Changes to an antibody Fv designed against a YciI family protein

The starting design is an antibody Fv that sits on a mostly helical face of its target, a YciI family protein from Solirubrobacterales. All structures and outcomes described here are computed predictions, and none has been measured. Residues are numbered sequentially along each chain, without an antibody numbering scheme.

Target: MFVLSLTYIVDLEEVDRVRDDHLAWISTQYEAGRFIASGPKVPRTGGVILAKAMPRDELDEVIASDPFTREGIATYNVAQFTATTTADELAALQERV

Starting design: VH: QVQLVESGGGVVQPGRSLRLSCAASGFLFKFFDMHWVRQTPDRGLEWVAIIYADLDKEFYADSVKGRFTISRDNYKNTLYLQMNSLRAEDTAVYFCARIGGASGTVSSEDYWGQGTLVTVSS VL: DIQMTQSPSTLSASVGDRVTITCRASQSISNYLAWYQQKPGKAPKLLIYKASNLHTGVPSRFSGSGSGTEFTLTISGLQPDDFVTYYCLQVYKGYTFGQGTKVEIK

Predicted structure:
Amino acid sequence: MFVLSLTYIVDLEEVDRVRDDHLAWISTQYEAGRFIASGPKVPRTGGVILAKAMPRDELDEVIASDPFTREGIATYNVAQFTATTTADELAALQERV
Amino acid sequence: QVQLVESGGGVVQPGRSLRLSCAASGFLFKFFDMHWVRQTPDRGLEWVAIIYADLDKEFYADSVKGRFTISRDNYKNTLYLQMNSLRAEDTAVYFCARIGGASGTVSSEDYWGQGTLVTVSS
Amino acid sequence: DIQMTQSPSTLSASVGDRVTITCRASQSISNYLAWYQQKPGKAPKLLIYKASNLHTGVPSRFSGSGSGTEFTLTISGLQPDDFVTYYCLQVYKGYTFGQGTKVEIK
């Protein structure tokens, strides 16, 4: 699985001008089954996306297609982990080794 | 197919309150900011309010600030406008809308309802 | 607030004409301007976004230009369905519509 930490590199006024496009992109990734959870950081310095396991080259294409990447609004930090343990209600996300 | 259907318009006296609803279908409502826009023959289109999808943020036109409250229920896919202390100048057709992103990437998606009439008169 | 001044208020033209509608912003809005068409009794319909980009399904006779404070919508070769009302909308800071331009048949 992946934890995607977005960091804004422009002011919030410029972020907000692109945010509708970013949210439209987010909705397509949920429809494709790639994203599990997402939202703004507190304080509002960026966002976090929890993504299902996928090939890293596929993830890189997904990140490149984000309007926030394309318009220079945010940068991504990617952490990959193996979800060997989950809460019972999230058992479908468990990854086998 | 996307649909936005406004309801709750009607005739009310000045100083009274009215609540508008907008039922959304055909898109993932919880992901998108939503707007109210009103229209009169003499003033044309006037933006009224926005509510953010993923933040606890709302913004209002100066003409309605302090009197109107925009809200949403993502489980019911419904947008609301609570209109308090209504004035004659609030008489308008009220549209709910999803207005496309300012960057306008490959496809800027705009969706508007048919509107609901609010008449404020004595 | 950013003010939008749209001109003319009414425009008379014939089928096949080329017409131009102007919106002027009270301060620079970069290219964050949209154009809408509205037929009587209908909701507004997006024509142009980000000043010059044609929305999906909009005929190529519609075009937009400008940046900063001055913007134009051009309709090349007016069709019968084009004799309706047009609005600009700035989305740079808040949301402000122009007053509208009614295009009437001569």
């Amino acid at each position: 699985m992946f934890v995607l930490s977005l960091t804004y590199i422009v002011d919030l006024e410029e972020v907000d001008r692109v945010r509708d496009d970013h949210l439209a992109w987010i909705s397509t990734q949920y429809e494709a089954g790639r994203f599990i959870a997402s939202g703004p950081k507190v304080p509002r310095t960026g966002g976090v996306i929890l993504a299902k396991a996928m090939p890293r080259d596929e993830l890189d294409e997904v990140i490149a297609s984000d309007p926030f990447t394309r318009e220079g609004i945010a940068t991504y930090n990617v952490a990959q982990f193996t979800a060997t343990t989950t809460a019972d209600e999230l058992a479908a996300l468990q990854e086998r080794v | 197919q996307v649909q936005l259907v406004e309801s709750g318009g009607g005739v009310v006296q000045p100083g009274r309150s009215l609540r508008l609803s907008c039922a959304a279908s055909g898109f993932l409502f919880k992901f998108f900011d939503m707007h109210w826009v009103r229209q009169t023959p003499d003033r044309g289109l006037e933006w009224v309010a926005i509510i953010y999808a993923d933040l606890d943020k709302e913004f209002y036109a100066d003409s309605v600030k302090g009197r109107f409250t925009i809200s949403r229920d993502n489980y019911k896919n419904t947008l609301y406008l609570q209109m308090n202390s209504l004035r004659a100048e609030d008489t308008a057709v009220y549209f709910c809308a999803r207005i496309g992103g300012a960057s306008g990437t490959v496809s800027s998606e705009d969706y508007w309802g048919q509107g609901t009439l609010v008449t404020v008169s004595s | 607030d950013i003010q939008m001044t749209q001109s003319p208020s009414t425009l008379s033209a014939s089928v096949g004409d080329r017409v131009t509608i102007t919106c002027r912003a009270s301060q620079s809005i970069s290219n964050y301007l949209a154009w809408y068409q509205q037929k009587p009794g209908k909701a507004p319909k997006l024509l142009i976004y980000k000043a010059s980009n044609l929305h999906t399904g909009v005929p190529s006779r519609f075009s937009g230009s400008g940046s900063g404070t001055e913007f134009t919508l051009t309709i090349s070769g007016l069709q019968p369905d084009d004799f309706v009302t047009y609005y600009c909308l700035q989305v740079y800071k808040g949301y402000t519509f122009g007053q509208g331009t009614k295009v009437e048949i001569k």

Target R19 forms salt bridges with heavy-chain D33 and D54 and lies against heavy-chain Y52. Heavy-chain L28, F31 and F32 cover the target helix from A24 to E31, while CDR-H3 reaches target D21. Light-chain Y32 and Y92 both rest on target R17. Each round is compared with the reference, the best design so far.

Round 1 makes the heavy-chain change D54L in CDR-H2, replacing an aspartate that pairs with target R19. The variant is predicted to bind far less tightly than the reference. It cannot be placed reliably on the target, so its contacts are unknown. Leucine is similar in size but uncharged, which makes loss of the salt bridge the likely cause.

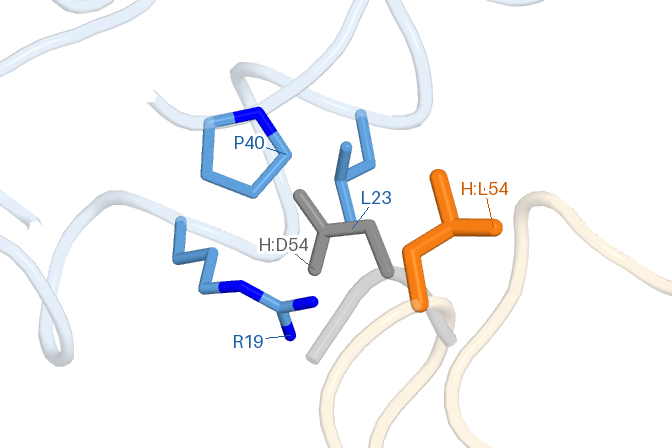
Heavy-chain D54L is shown with the old side chain in gray, the new one in orange, and target R19, L23 and P40 in blue. Throughout, dashed lines are the polar contacts of just the one model drawn; the text goes by what most predictions agree on, which may be fewer bonds.

Round 2 replaces the same partner of target R19 with valine, as heavy-chain D54V. Against the reference, its computed binding is far worse. The pose is again uncertain. Two differently shaped hydrophobic residues fare alike, suggesting that the carboxylate is what matters.

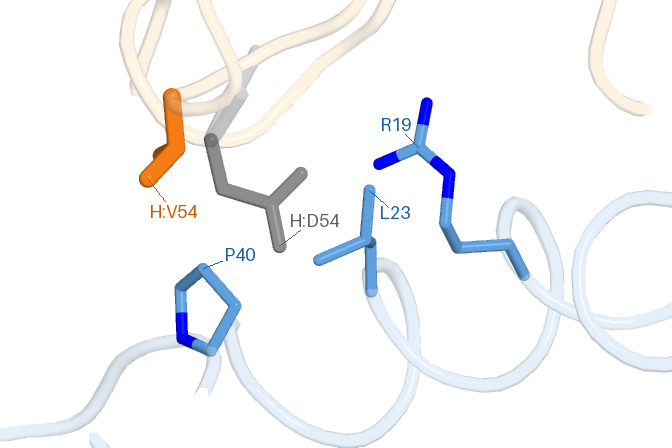
Heavy-chain D54V is laid onto the earlier design's pose, with target R19, L23 and P40.

Round 3 tests heavy-chain A53L, at a CDR-H2 alanine that only grazes target R19 and L23. According to the model, the change greatly decreases binding. No dependable pose emerges, but leucine may be too bulky so close to the contacts around target R19.

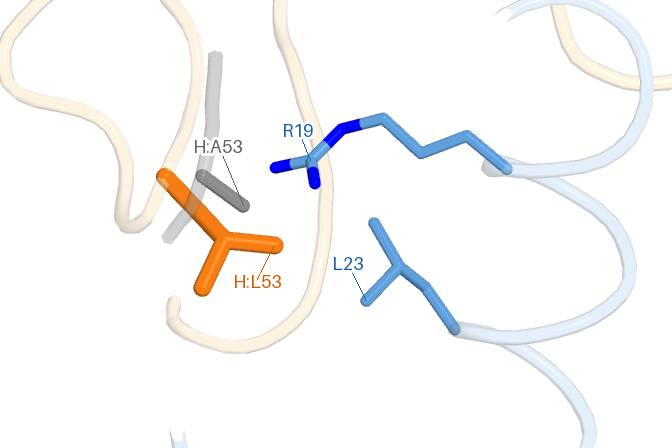
Heavy-chain A53L is shown with target R19 and L23.

Round 4 moves to CDR-L1 with light-chain Y32T, where the tyrosine lies against target R17. Predicted binding is impaired. Threonine hardly reaches the arginine, and probably cannot replace the broad surface that an aromatic ring offers such a long side chain.

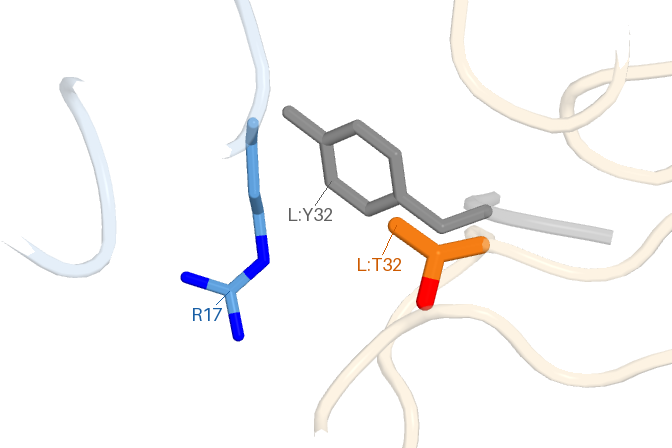
Light-chain Y32T is shown with target R17.

Round 5 makes heavy-chain Y52L in CDR-H2. The tyrosine hydrogen-bonds to target D16 and packs against D16 and R19. The variant is expected to bind about as tightly as the reference, which stays in place. Leucine keeps only the packing against target R19, suggesting that the contact with D16 is dispensable.

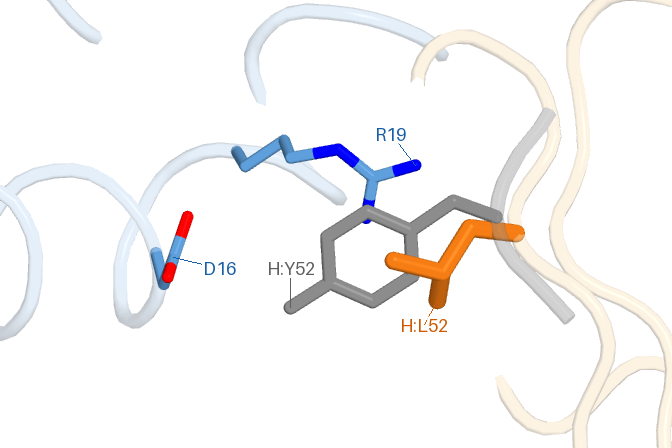
Heavy-chain Y52L is shown with target D16 and R19.

Round 6 tests heavy-chain D33G in CDR-H1, at the other aspartate paired with target R19. Its modelled binding is worse than that of the reference. Glycine loses the salt bridge and only brushes target D20. Elsewhere, heavy-chain Y52 meets target D20, heavy-chain K57 pairs with target D16, and light-chain K50 pairs with target E71. These gains apparently do not make up for the lost carboxylate.

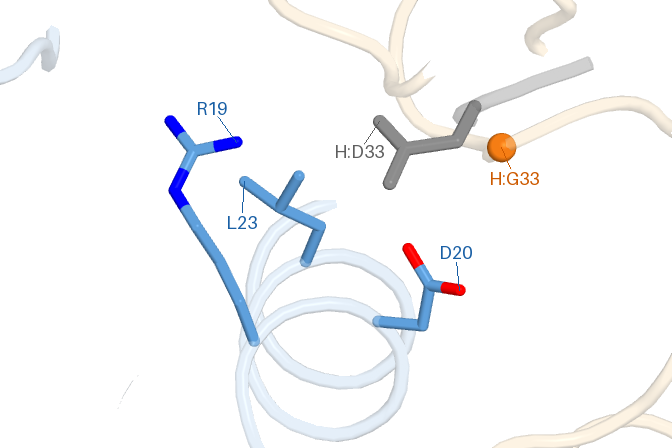
Heavy-chain D33G is shown with target R19, D20 and L23.

Round 7 exchanges that same partner of target R19 for arginine, as heavy-chain D33R. The model predicts a large decrease in binding and gives no trustworthy pose. Beyond removing the salt bridge, the change would bring a positive charge toward target R19, which may explain why it costs more than glycine.

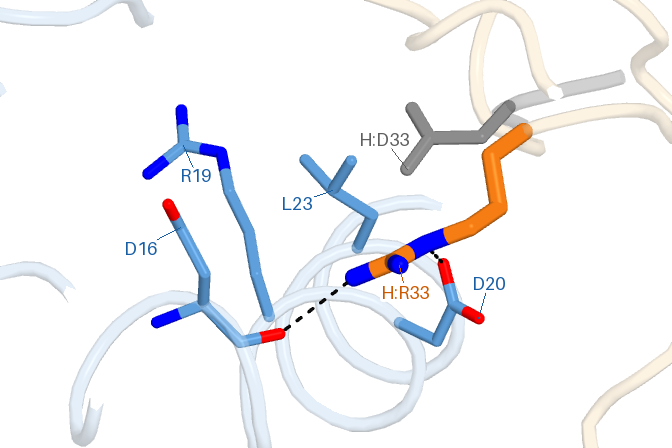
Heavy-chain D33R is shown with target D16, R19, D20 and L23.

Round 8 makes light-chain V91R in CDR-L3, where the valine has no consistent contact with the target. Predicted binding is improved, and the variant becomes the reference. The arginine forms a salt bridge with target D20, and heavy-chain A102 and S103 gain backbone hydrogen bonds to target D21. The likely benefit is a long, positive side chain reaching an acid that valine cannot, perhaps helped by closer seating of CDR-H3.

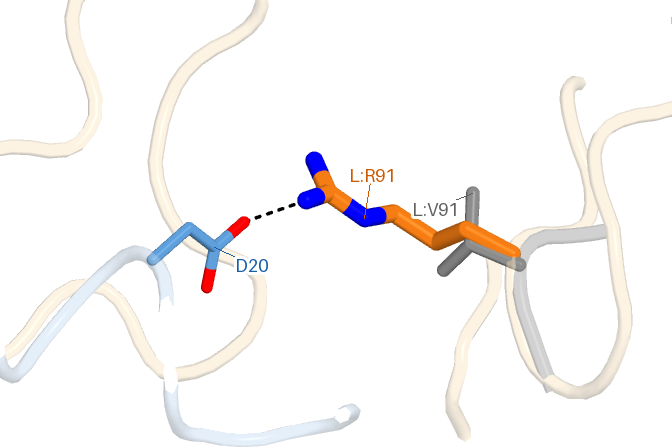
Light-chain V91R is shown with target D20.

Round 9 adds heavy-chain S103T in CDR-H3, where the serine has both backbone and side-chain hydrogen bonds with target D21. The variant is predicted to bind more tightly than the reference, and the change is carried forward with light-chain V91R. Threonine retains these bonds and also packs against target D21 and E71. Its extra methyl group seems to add contact without disturbing the hydroxyl.

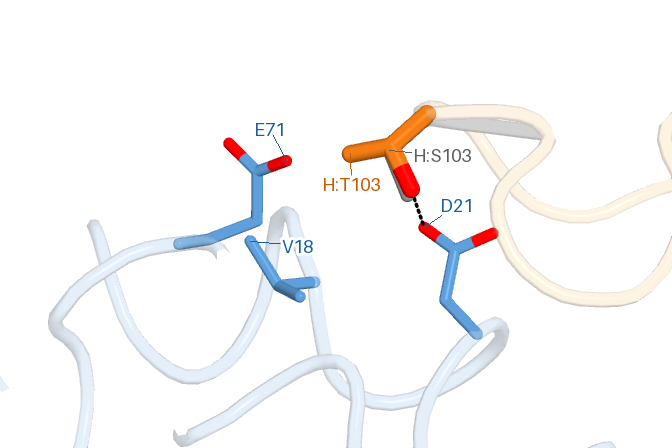
Heavy-chain S103T is shown with target V18, D21 and E71.

Round 10 tests heavy-chain Y52R. In the current reference, the tyrosine packs only against target R19. The computed binding of the variant is far worse. Arginine keeps that packing and gains a salt bridge with target D16, but its charge lies near target R19 and R44. Repulsion probably outweighs the new pairing, even though heavy-chain K57 is no longer close to target R44.

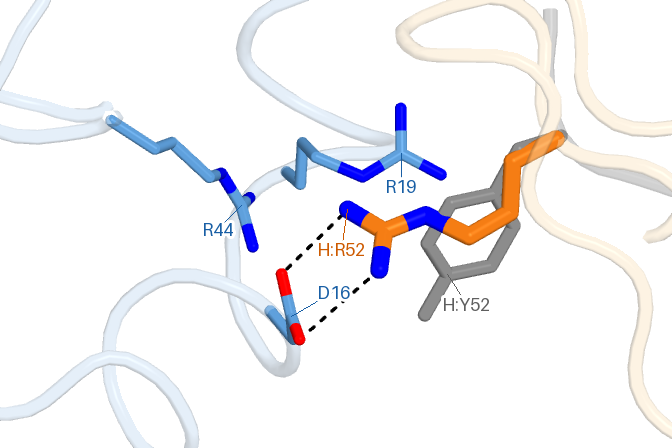
Heavy-chain Y52R is shown with target D16, R19 and R44.

Round 11 makes heavy-chain T105S, at a CDR-H3 threonine that now rests on target P67 and R70. According to the model, binding is essentially unaffected, and the change is not kept. Serine makes only glancing contact with target D21, P67 and R70, so the packing supplied by the methyl group appears to matter little here.

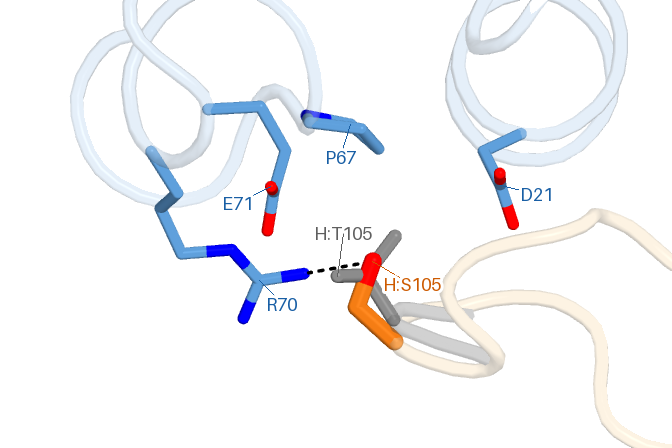
Heavy-chain T105S is shown with target D21, P67, R70 and E71.

Round 12 tests heavy-chain G101T, at a CDR-H3 glycine that just reaches target D20 and D21. Predicted binding is roughly preserved, and the reference stands. Threonine packs against both aspartates and hydrogen-bonds to D21, but the salt bridge between light-chain K50 and target E71, present in the reference, disappears. The gain and the loss may cancel.

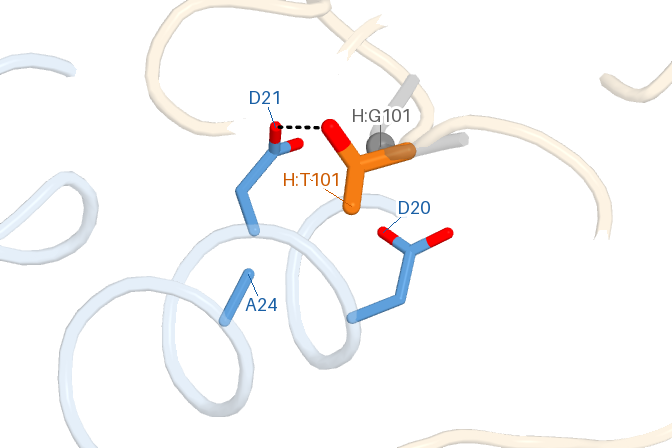
Heavy-chain G101T is shown with target D20, D21 and A24.

Round 13 returns to the tyrosine lying against target R19, with heavy-chain Y52Q. The variant is expected to bind less tightly than the reference. Glutamine still packs against target R19, and heavy-chain K57 is no longer near the like charge of target R44, so the contacts do not explain the result. Since leucine is tolerated in the starting design, the position may prefer a less polar surface.

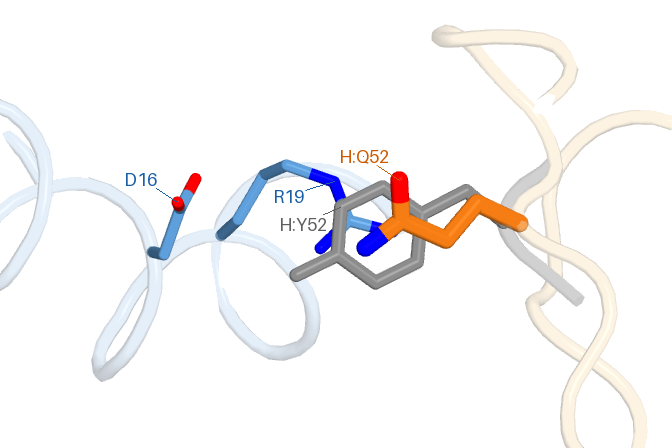
Heavy-chain Y52Q is shown with target D16 and R19.

Round 14 applies heavy-chain A53L to the current reference, where the alanine still lightly touches target R19 and L23. Its modelled binding is far worse, as in round 3. This time the leucine can be placed, and it lies against target L23. Heavy-chain D54 loses its packing with that residue, and heavy-chain F31 loses contact with target I26. Target D20 gains a hydrogen bond from light-chain Y95 but comes close to the like charge of heavy-chain D33. The added bulk seems to push neighboring contacts out of place.

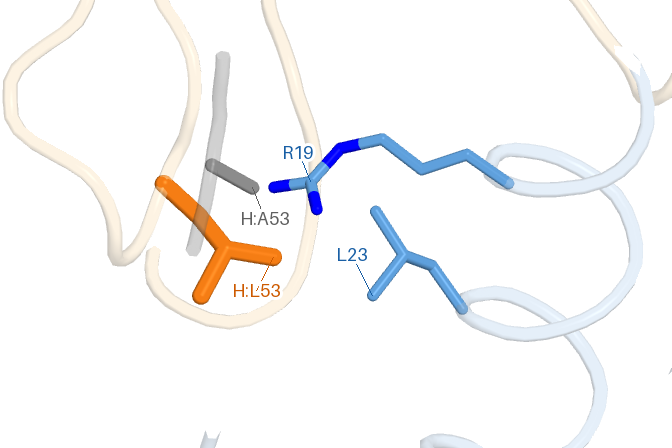
Heavy-chain A53L is shown with target R19 and L23.

Round 15 makes heavy-chain L55N, at a CDR-H2 leucine that rests on target P40 and R44. The model predicts a large decrease in binding. Asparagine holds no stable contact with the target. A polar amide is probably a poor match for the proline ring and the aliphatic part of the arginine.

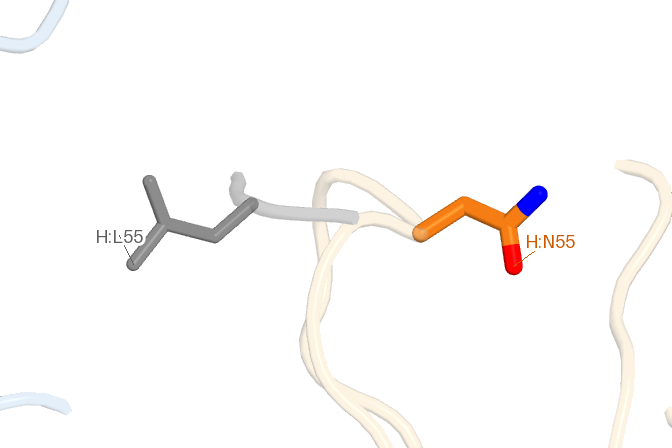
Heavy-chain L55N is shown with the old binder laid onto the new pose, and no target residue is near enough to be drawn.

The best design overall is the round 9 variant, V91R/S103T, with the first change in the light chain and the second in the heavy chain. It is predicted to bind far better than the starting design, and its interface is modelled with confidence.

Final design: VH: QVQLVESGGGVVQPGRSLRLSCAASGFLFKFFDMHWVRQTPDRGLEWVAIIYADLDKEFYADSVKGRFTISRDNYKNTLYLQMNSLRAEDTAVYFCARIGGATGTVSSEDYWGQGTLVTVSS VL: DIQMTQSPSTLSASVGDRVTITCRASQSISNYLAWYQQKPGKAPKLLIYKASNLHTGVPSRFSGSGSGTEFTLTISGLQPDDFVTYYCLQRYKGYTFGQGTKVEIK

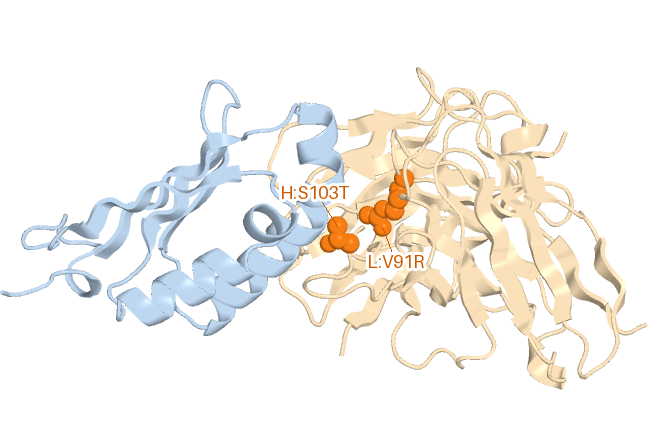
The final complex is shown with the target in pale blue, the binder in pale orange, and the side chains changed by light-chain V91R and heavy-chain S103T as orange spheres.

The predictions favor a binder that matches the closely spaced charges on this target. Target R19 calls for aspartates at heavy-chain 33 and 54, with an aromatic or hydrophobic side chain at heavy-chain 52. Target D20 suits an arginine at light-chain 91, and target D21 suits hydrogen bonds from CDR-H3, with threonine preferred to serine at heavy-chain 103. Around this center, the predictions favor a hydrophobic leucine at heavy-chain 55 against target P40 and R44, an aromatic ring at light-chain 32 against target R17, and a small residue at heavy-chain 53. Heavy-chain 101 and 105 tolerate the modest changes tried. The predictions disfavor removing or reversing the negative charges that face target R19, adding bulk at heavy-chain 53, and placing a polar amide at heavy-chain 52 or 55. They also disfavor a positive charge near target R19 and R44 at heavy-chain 52, even when it gains a salt bridge.